Designing a minibinder against an RCK N-terminal domain-containing protein

How can a small protein cover a surface where oily and aromatic side chains lie among charged ones? Burying the former releases water, while burying a charge without a partner is costly. An 86-residue minibinder meets this problem on its target, an RCK N-terminal domain-containing protein from the TACK group. Nothing here is assayed; all structures and effects on binding are a model's predictions.

Target sequence: MRTLLIGGSHQAYFAANAIREIDPEGKLIMIEFTSEKVEVLSKTFPFAEVILQEINEVESYIKGNASILDAVISATESDSLNLRYCKAARESAVPLVISILNNPLNQEIFLKEGITYIINPHSIIPIELSEILGGSANILYRSPKNNVLVASIKISDERLLLELKRTLDQSSDVSAVFVSQAGEITSSLNEADLGGRLYLIGSERSIDKMLKVARKVVRR

Starting binder: MTRLERAIRRILRAALRFVRRRIRERREDDDDDDDDDEELIEAGAQFAGSAISALTGAGFDPSRERYVIPGREYISRLLPLRRRRR

Co-folded model of the target and the binder:
């Protein structure tokens, strides 16, 4: 597999290592914008071909090489540059087009332009903080057009479990999965135990109701 | 089939069930926008990815940032991003 990786952010360092582990026989081409960065990356990733390009020349490089590229990953610190490069790759029929998303508020713009493989490296922060701080209720994703929320609730006691079960039974537009501490999955709260997390997807109204219940019970 | 594979399959089924239902309901109520379907698919992928990450991520690995490679992209390919074909 032949992959083009654009940009030298810390995400690009992690991406280069991950690509090597997934596809050790593949070709990795890395673009950077200063000769100093090209030299550093060439030493760090001797298995990769690191090339210097001007910011405004990258689109022409993509178009000129699209026929031999299996994937383009744009990982610059600029979402506007990432969008430009991903559009050029998609318009040139590169099979796999992936972007890092630096500002989560830009996700809709990428989706509207047909860029569907989007990696937000900060999306793990609320999940991990929820685990560390013992937070009971968290919004993990919001769909801006469809009024859909994705949320999680840590089941800390029996009263919370009973209230959530009642509220969920009243909410036909919510789908749920429970993940126990032991790593078991159920689609029903009847088999849920304490210490696990309930994952929810549904309408904004129904999910807000579930979150309100969780926050009220936890405070007491 | 392993316990982990069964668990992942259950999560994916729950996500697919939600997305399929909401797409059907939207098409029955009004003229559909394909971009709206793509947002529903992404919401399903986020739901599935979050639950699978909770199963598999016992500890944070900074060198992988986990969400870069295995969880998120994998889920997107198995769920709503299959609709990228159309």

Each round mutates the incumbent, the best binder so far.

Round 1. Ala54, on the binder's second helix, rests against target Tyr199. Does Ala54→Arg disrupt association?

Result: No, predicted association is promoted, and this becomes the incumbent. In a shifted pose, Arg54 forms a salt bridge with target Glu131 and lies against Val179, Arg197 and Tyr199. Its longer reach seems to outweigh the like charge of Arg197.

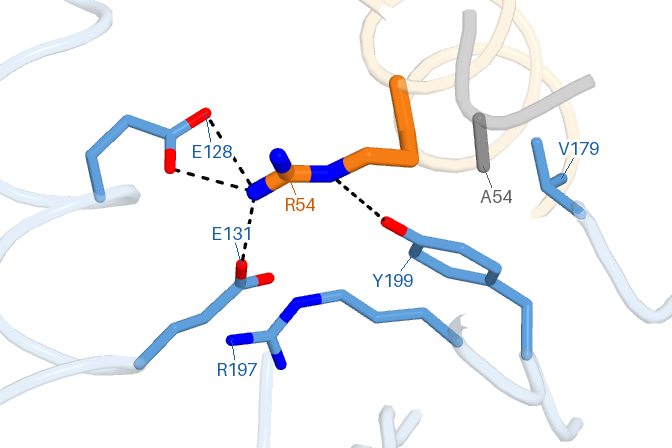
Ala54→Arg, with the old side chain gray, the new one orange, and target Glu131, Val179, Arg197 and Tyr199 blue. Dashes in these pictures mark polar contacts in a single prediction; the text follows the consensus of the predictions, so the two can differ.

Round 2. Asp36, on the second helix, forms a salt bridge with target Lys145 and a backbone hydrogen bond to Asn146. Does Asp36→Arg compromise recognition?

Result: No, modelled recognition improves, and the mutation is kept. Arg36 still touches both residues, while binder Asp35 takes over the salt bridge. A positive charge may ease repulsion within this very acidic stretch of the binder.

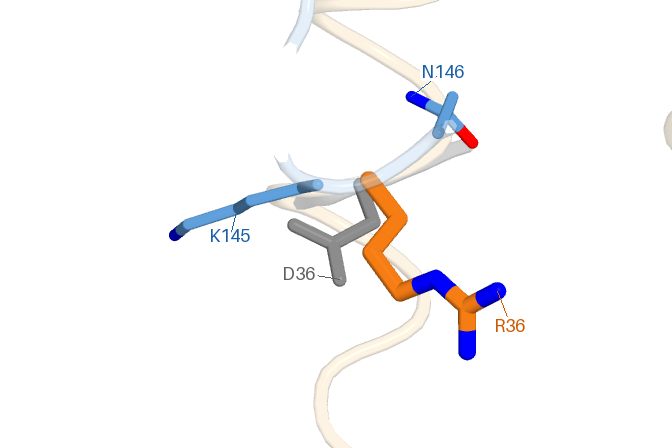
Asp36→Arg beside target Lys145 and Asn146.

Round 3. On the first helix, Arg3 pairs with target Glu184, and Phe18 covers target Val148, Ile201 and Gly202. Binder Arg36 meets target Lys145 and Asn146. How would affinity compare with Arg3→Leu/Phe18→Val/Arg36→Ile?

Result: Predicted affinity is far lower, so the incumbent stays. The model finds no reliable placement for the binder. Losing the aromatic ring is a plausible cause, but the mutations cannot be separated.

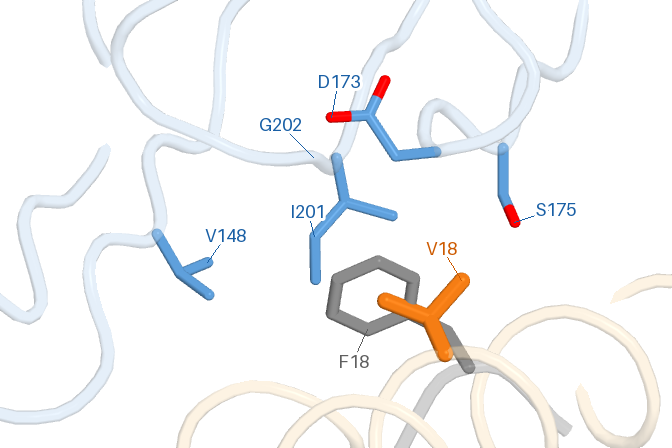
Phe18→Val overlaid on the incumbent's pose, near target Val148, Ile201 and Gly202.

Round 4. First-helix residues Ala7 and Ile11 touch target Ile185, with Ile11 also reaching target Val177. Binder Glu65, on a strand, grazes target Tyr13. Which way does Ala7→Val/Ile11→Tyr/Glu65→Lys shift affinity?

Result: Steeply downward in the prediction, and the variant is dropped. No dependable complex emerges. Bulkier side chains may crowd target Ile185, though the charge reversal could also contribute.

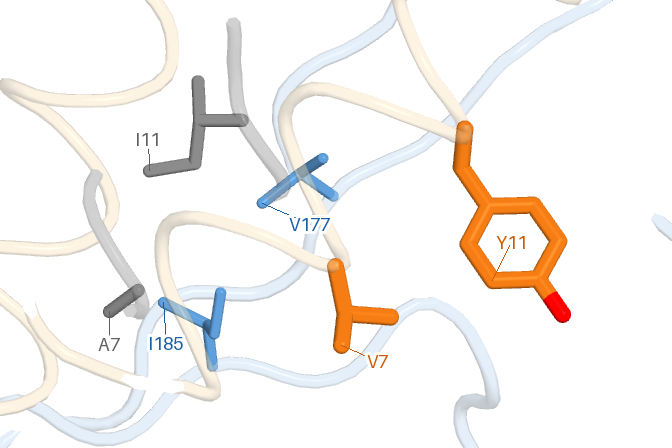
Ile11→Tyr/Ala7→Val overlaid on the incumbent's pose, by target Val177 and Ile185.

Round 5. On the second helix, Asp35 pairs with target Lys145, and Gln46 leans on target Tyr141. Does Asp35→Glu/Gln46→Val disrupt association?

Result: No, computed association is promoted, and both mutations carry forward. Glu35 keeps the salt bridge, and Val46 contacts target Ile127, Leu140 and Tyr141. The pose moves, and binder Glu39 loses a hydrogen bond to the backbone of target Lys145. Valine plausibly suits this oily patch better than a polar amide, though neither mutation is tested alone.

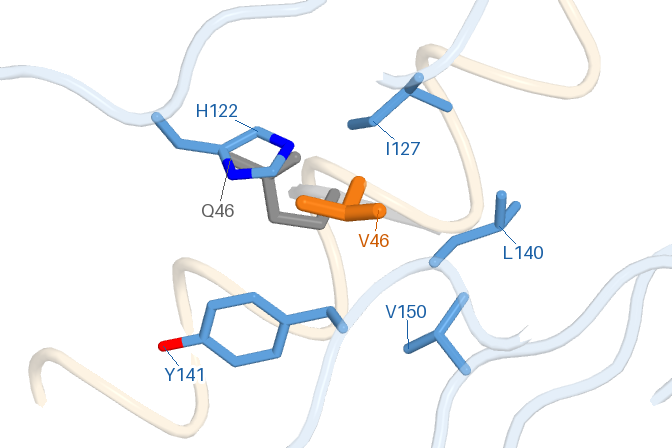
Gln46→Val among target Ile127, Leu140 and Tyr141.

Round 6. Also on the second helix, Glu39 hydrogen-bonds to target Ser143 and touches Lys145, while binder Ser50 meets target Tyr199. Does Glu39→Asp/Ser50→His compromise recognition?

Result: No, predicted recognition is essentially unaffected, and the incumbent stands. Asp39 hydrogen-bonds to target Tyr141 and Ser143. His50 adds contact with target Ile127 and Leu140 and a hydrogen bond to Glu131. The added contacts bring no evident benefit.

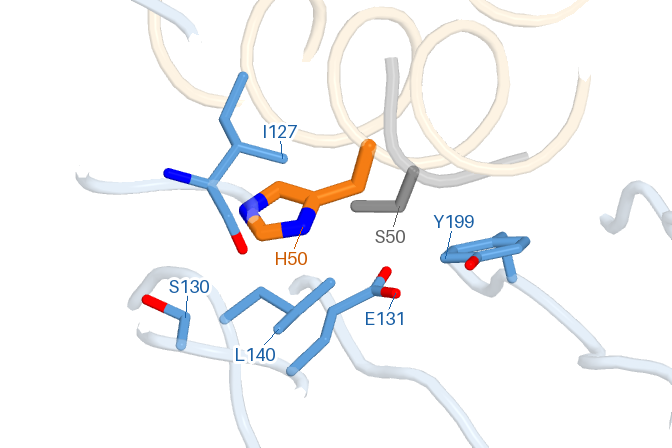
Ser50→His near target Ile127, Glu131, Leu140 and Tyr199.

Round 7. Imagine only Ser50→His, replacing the serine beside target Tyr199. How would affinity compare?

Result: Expected affinity is comparable, so serine stays. His50 again reaches target Ile127, Leu140 and Tyr199, but the binder moves and its Ser53 loses a hydrogen bond to target Glu128. The cost of burying a polar ring may offset the extra packing.

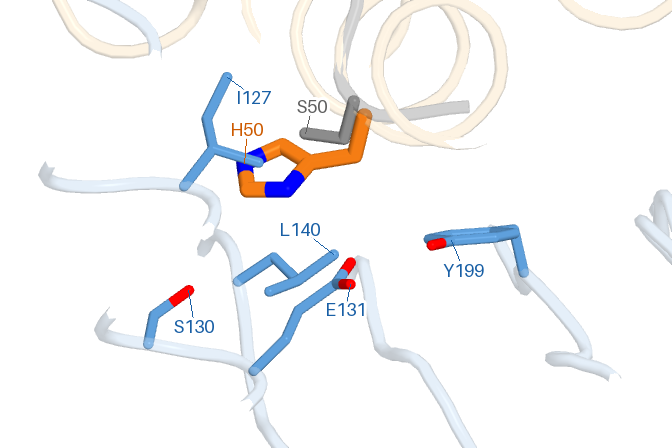
Ser50→His with target Ile127, Leu140 and Tyr199.

Round 8. Glu39 contacts target Ser143 and Lys145, whereas Ile69, in a binder loop, has no lasting target partner. In which direction does Glu39→Asp/Ile69→Ala move affinity?

Result: Neither; predicted affinity is about level, and the incumbent remains. Asp39 bonds to target Tyr141 and Ser143. Binder Arg36 trades contact with target Lys145 for a hydrogen bond to Asn146, and binder Ser53 again loses its bond. These exchanges may cancel.

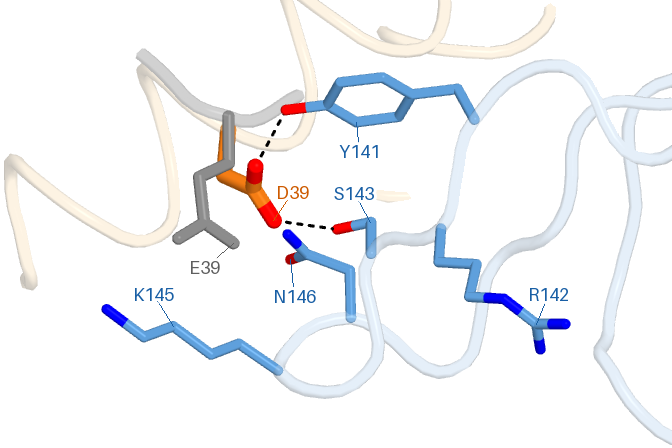
Glu39→Asp beside target Tyr141, Ser143 and Lys145.

Round 9. Glu35 pairs with target Lys145, and farther along the same binder helix Glu42 and Ala43 sit against target Tyr141. Does Glu35→Tyr/Glu42→Val/Ala43→Thr disrupt association?

Result: Yes, modelled association is severely disrupted, and the variant is discarded. It has no trustworthy pose to inspect. Removing the charge that faces target Lys145, or crowding Tyr141 with branched side chains, could be responsible.

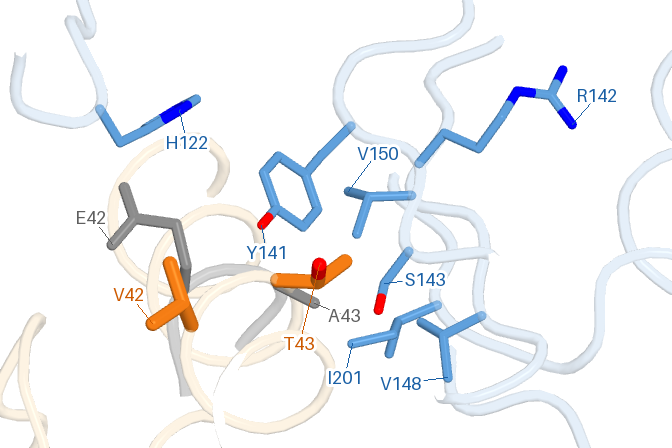
Ala43→Thr/Glu42→Val overlaid on the incumbent's pose, near target Tyr141, Ser143 and Val150.

Round 10. Asp37, on the second helix, makes no persistent target contact. Does Asp37→Thr compromise recognition?

Result: No, computed recognition is about the same, and the mutation is not kept. Thr37 also lacks a partner, which probably explains the indifference, although binder Ser53 lets go of target Glu128.

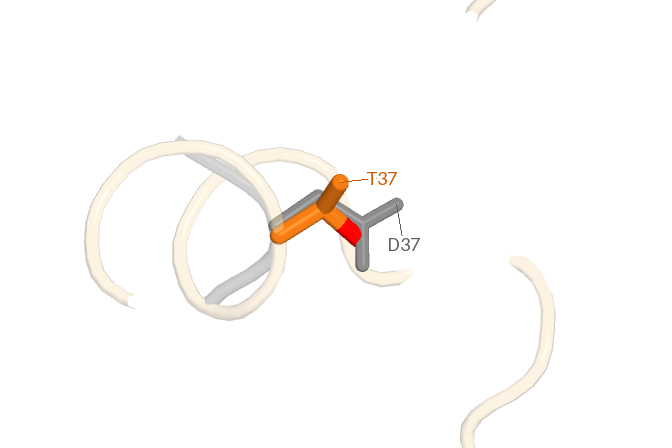
Asp37→Thr, with no target residue close enough to draw.

Round 11. Ala14, on the first helix, only brushes target Val177. Binder Asp32, in a loop, and Leu81, on the fourth helix, have no regular target partners. How would affinity compare with Ala14→Ile/Asp32→Ala/Leu81→Glu?

Result: Predicted affinity is higher, making this the incumbent. Ile14 settles against target Val177. In the adjusted pose, binder Arg10 hydrogen-bonds to target Ser187, and binder Glu39 forms a salt bridge with target Lys145. Filling a hydrophobic gap is a likely reason, but the other two mutations may contribute.

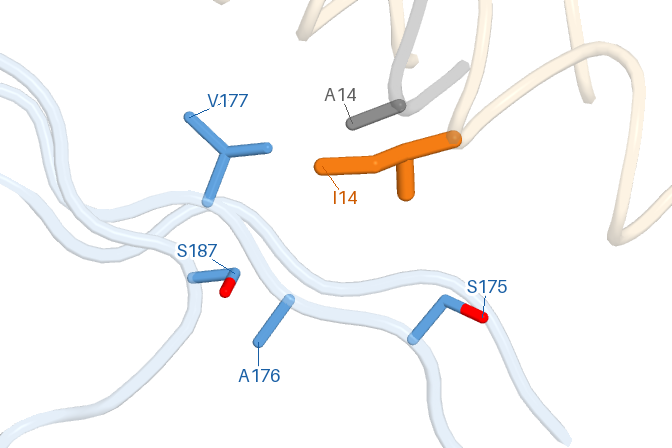
Ala14→Ile near target Ser175, Val177 and Ser187.

Round 12. Arg10, on the first helix, contacts target Ile185 and Ser187. On the second, Glu42 meets target Tyr141, and Ile52 skims target Gln107. Which way does Arg10→Lys/Glu42→Ala/Ile52→Arg shift affinity?

Result: Sharply downward in the model, so the incumbent holds. The binder cannot be placed with confidence. Lysine may not reproduce arginine's hydrogen bonding, and alanine offers less packing surface, but no single cause is isolated.

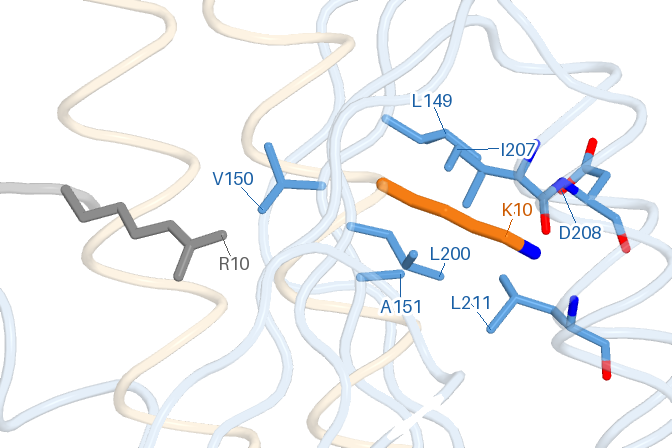
Arg10→Lys overlaid on the incumbent's pose, with target Leu149, Val150, Leu200 and Asp208.

Round 13. Arg24, on the first helix, has no stable contact with the target. Does Arg24→Thr disrupt association?

Result: Yes, predicted association weakens, and arginine stays. Thr24 has no target partner either. The pose shifts and binder Glu39 loses its salt bridge with target Lys145, but the contacts do not clearly explain the drop.

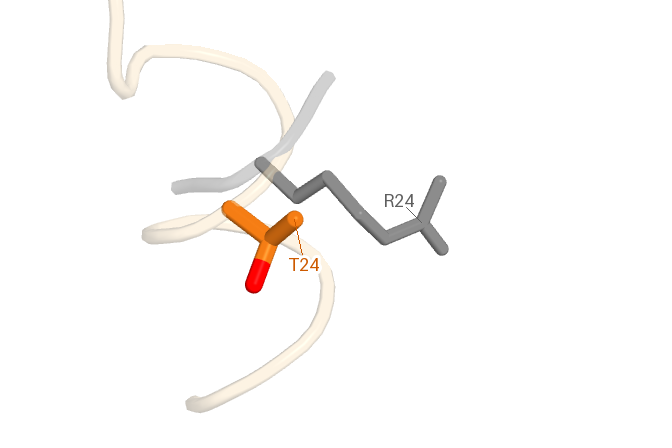
Arg24→Thr, with no target residue near enough to show.

Round 14. Glu39 now has both a hydrogen bond to target Ser143 and a salt bridge with Lys145. Does Glu39→Asp alone compromise recognition?

Result: No, modelled recognition is largely unaffected, and glutamate is retained. The shorter Asp39 gives up the salt bridge but bonds to target Tyr141 and Ser143, while binder Tyr67 reaches target Phe14. The trade appears even.

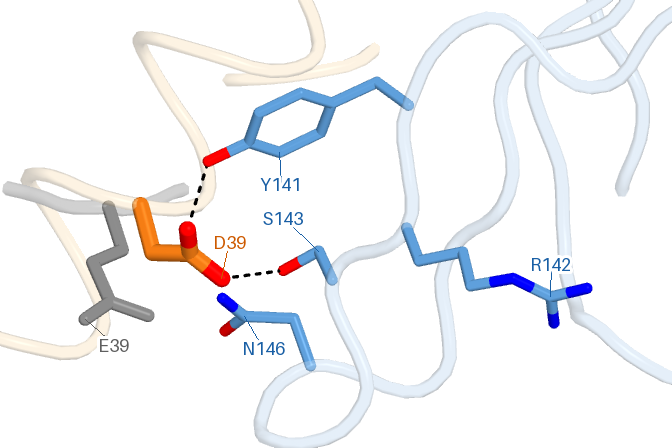
Glu39→Asp near target Tyr141, Arg142 and Ser143.

Round 15. Arg3 now only grazes target Glu184, binder loop residue Asp33 lacks a steady partner, and Glu39 engages target Ser143 and Lys145. How would affinity compare with Arg3→Lys/Asp33→Thr/Glu39→Asp?

Result: Computed affinity is roughly unchanged, and nothing carries forward. Lys3 remains marginal, Thr33 finds no partner, and Asp39 again bonds to target Tyr141 and Ser143. Either acid seems to serve at position 39.

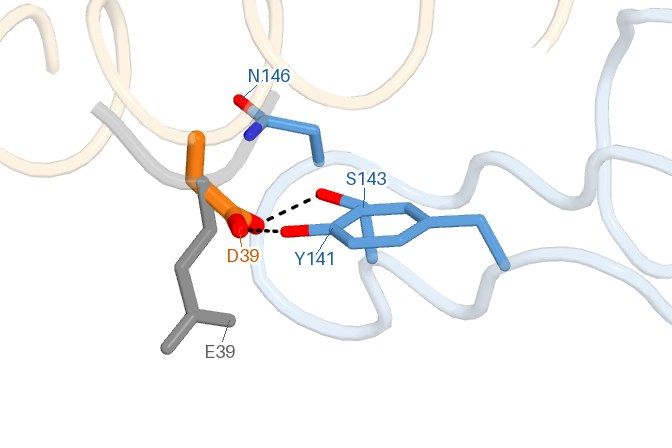
Glu39→Asp with target Tyr141, Ser143 and Asn146.

Round 16. The ring of Phe18 lies over target Val148, Ile201 and Gly202. In which direction does Phe18→Asn move affinity?

Result: Predicted affinity falls a long way, and phenylalanine stays. Asn18 hydrogen-bonds to target Ser175 and still touches Ile201, but leaves Val148 and Gly202. As the binder shifts, its Ile11 loses target Val177 and its Arg22 changes partners. A small polar amide apparently cannot replace a broad hydrophobic face, which also fits the loss in the variant carrying valine here.

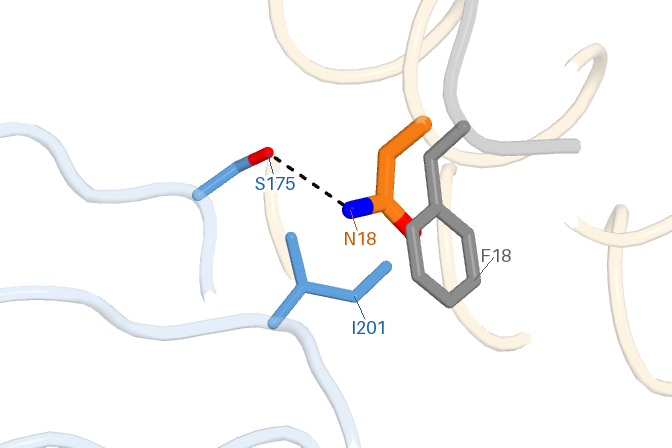
Phe18→Asn beside target Ser175 and Ile201.

Round 17. Arg3 makes only glancing contact with target Glu184. Does Arg3→Lys alone disrupt association?

Result: No, expected association is much the same, and the incumbent is kept. Lys3 makes no lasting target contact, suggesting that this position contributes little.

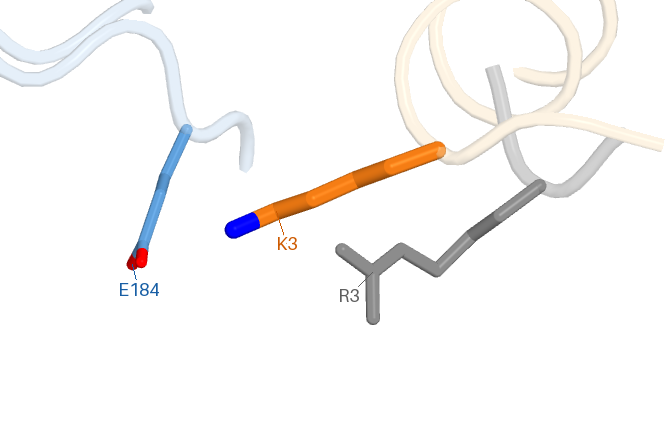
Arg3→Lys near target Glu184.

The best design is that of round 11, predicted to bind far better than the start. It carries Ala14→Ile/Asp32→Ala/Asp35→Glu/Asp36→Arg/Gln46→Val/Ala54→Arg/Leu81→Glu.

Final binder: MTRLERAIRRILRIALRFVRRRIRERREDDDADDERDEELIEAGAVFAGSAISRLTGAGFDPSRERYVIPGREYISRLLPERRRRR

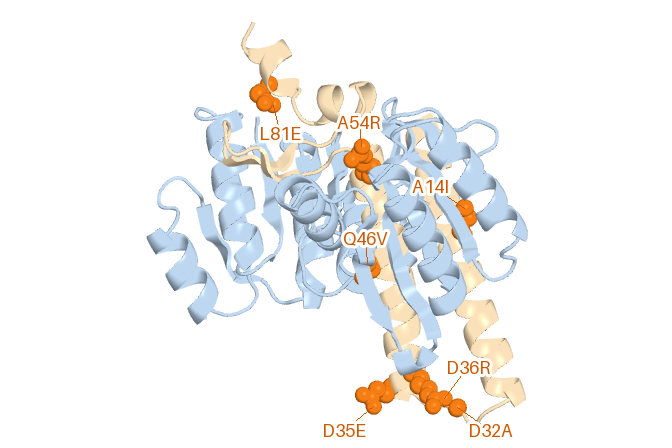
The final complex, with the target pale blue, the binder pale orange and the mutated side chains as orange spheres.

What does this target want from a binder? The predictions favor hydrophobic cover for its strands. Binder Phe18, over target Val148, Ile201 and Gly202, is the clearest case. Aliphatic side chains appear to suit binder positions 11 and 14, against target Val177, and position 46, against target Leu140 and Tyr141, though that evidence comes from combined mutations. Binder Phe47 and Leu55 extend this surface but are never varied.

Around it, the predictions favor arginine at binder positions 36 and 54, with an acid at 35 facing target Lys145, and they accept either acid at 39. Extra contacts at 50 bring no gain. They disfavor a small polar residue at 18 and threonine in place of Arg24. Added bulk at 7, 11 or 43 and replacement of binder Arg10, Glu42 or Ile52 also call for caution, although each is tried only alongside other mutations.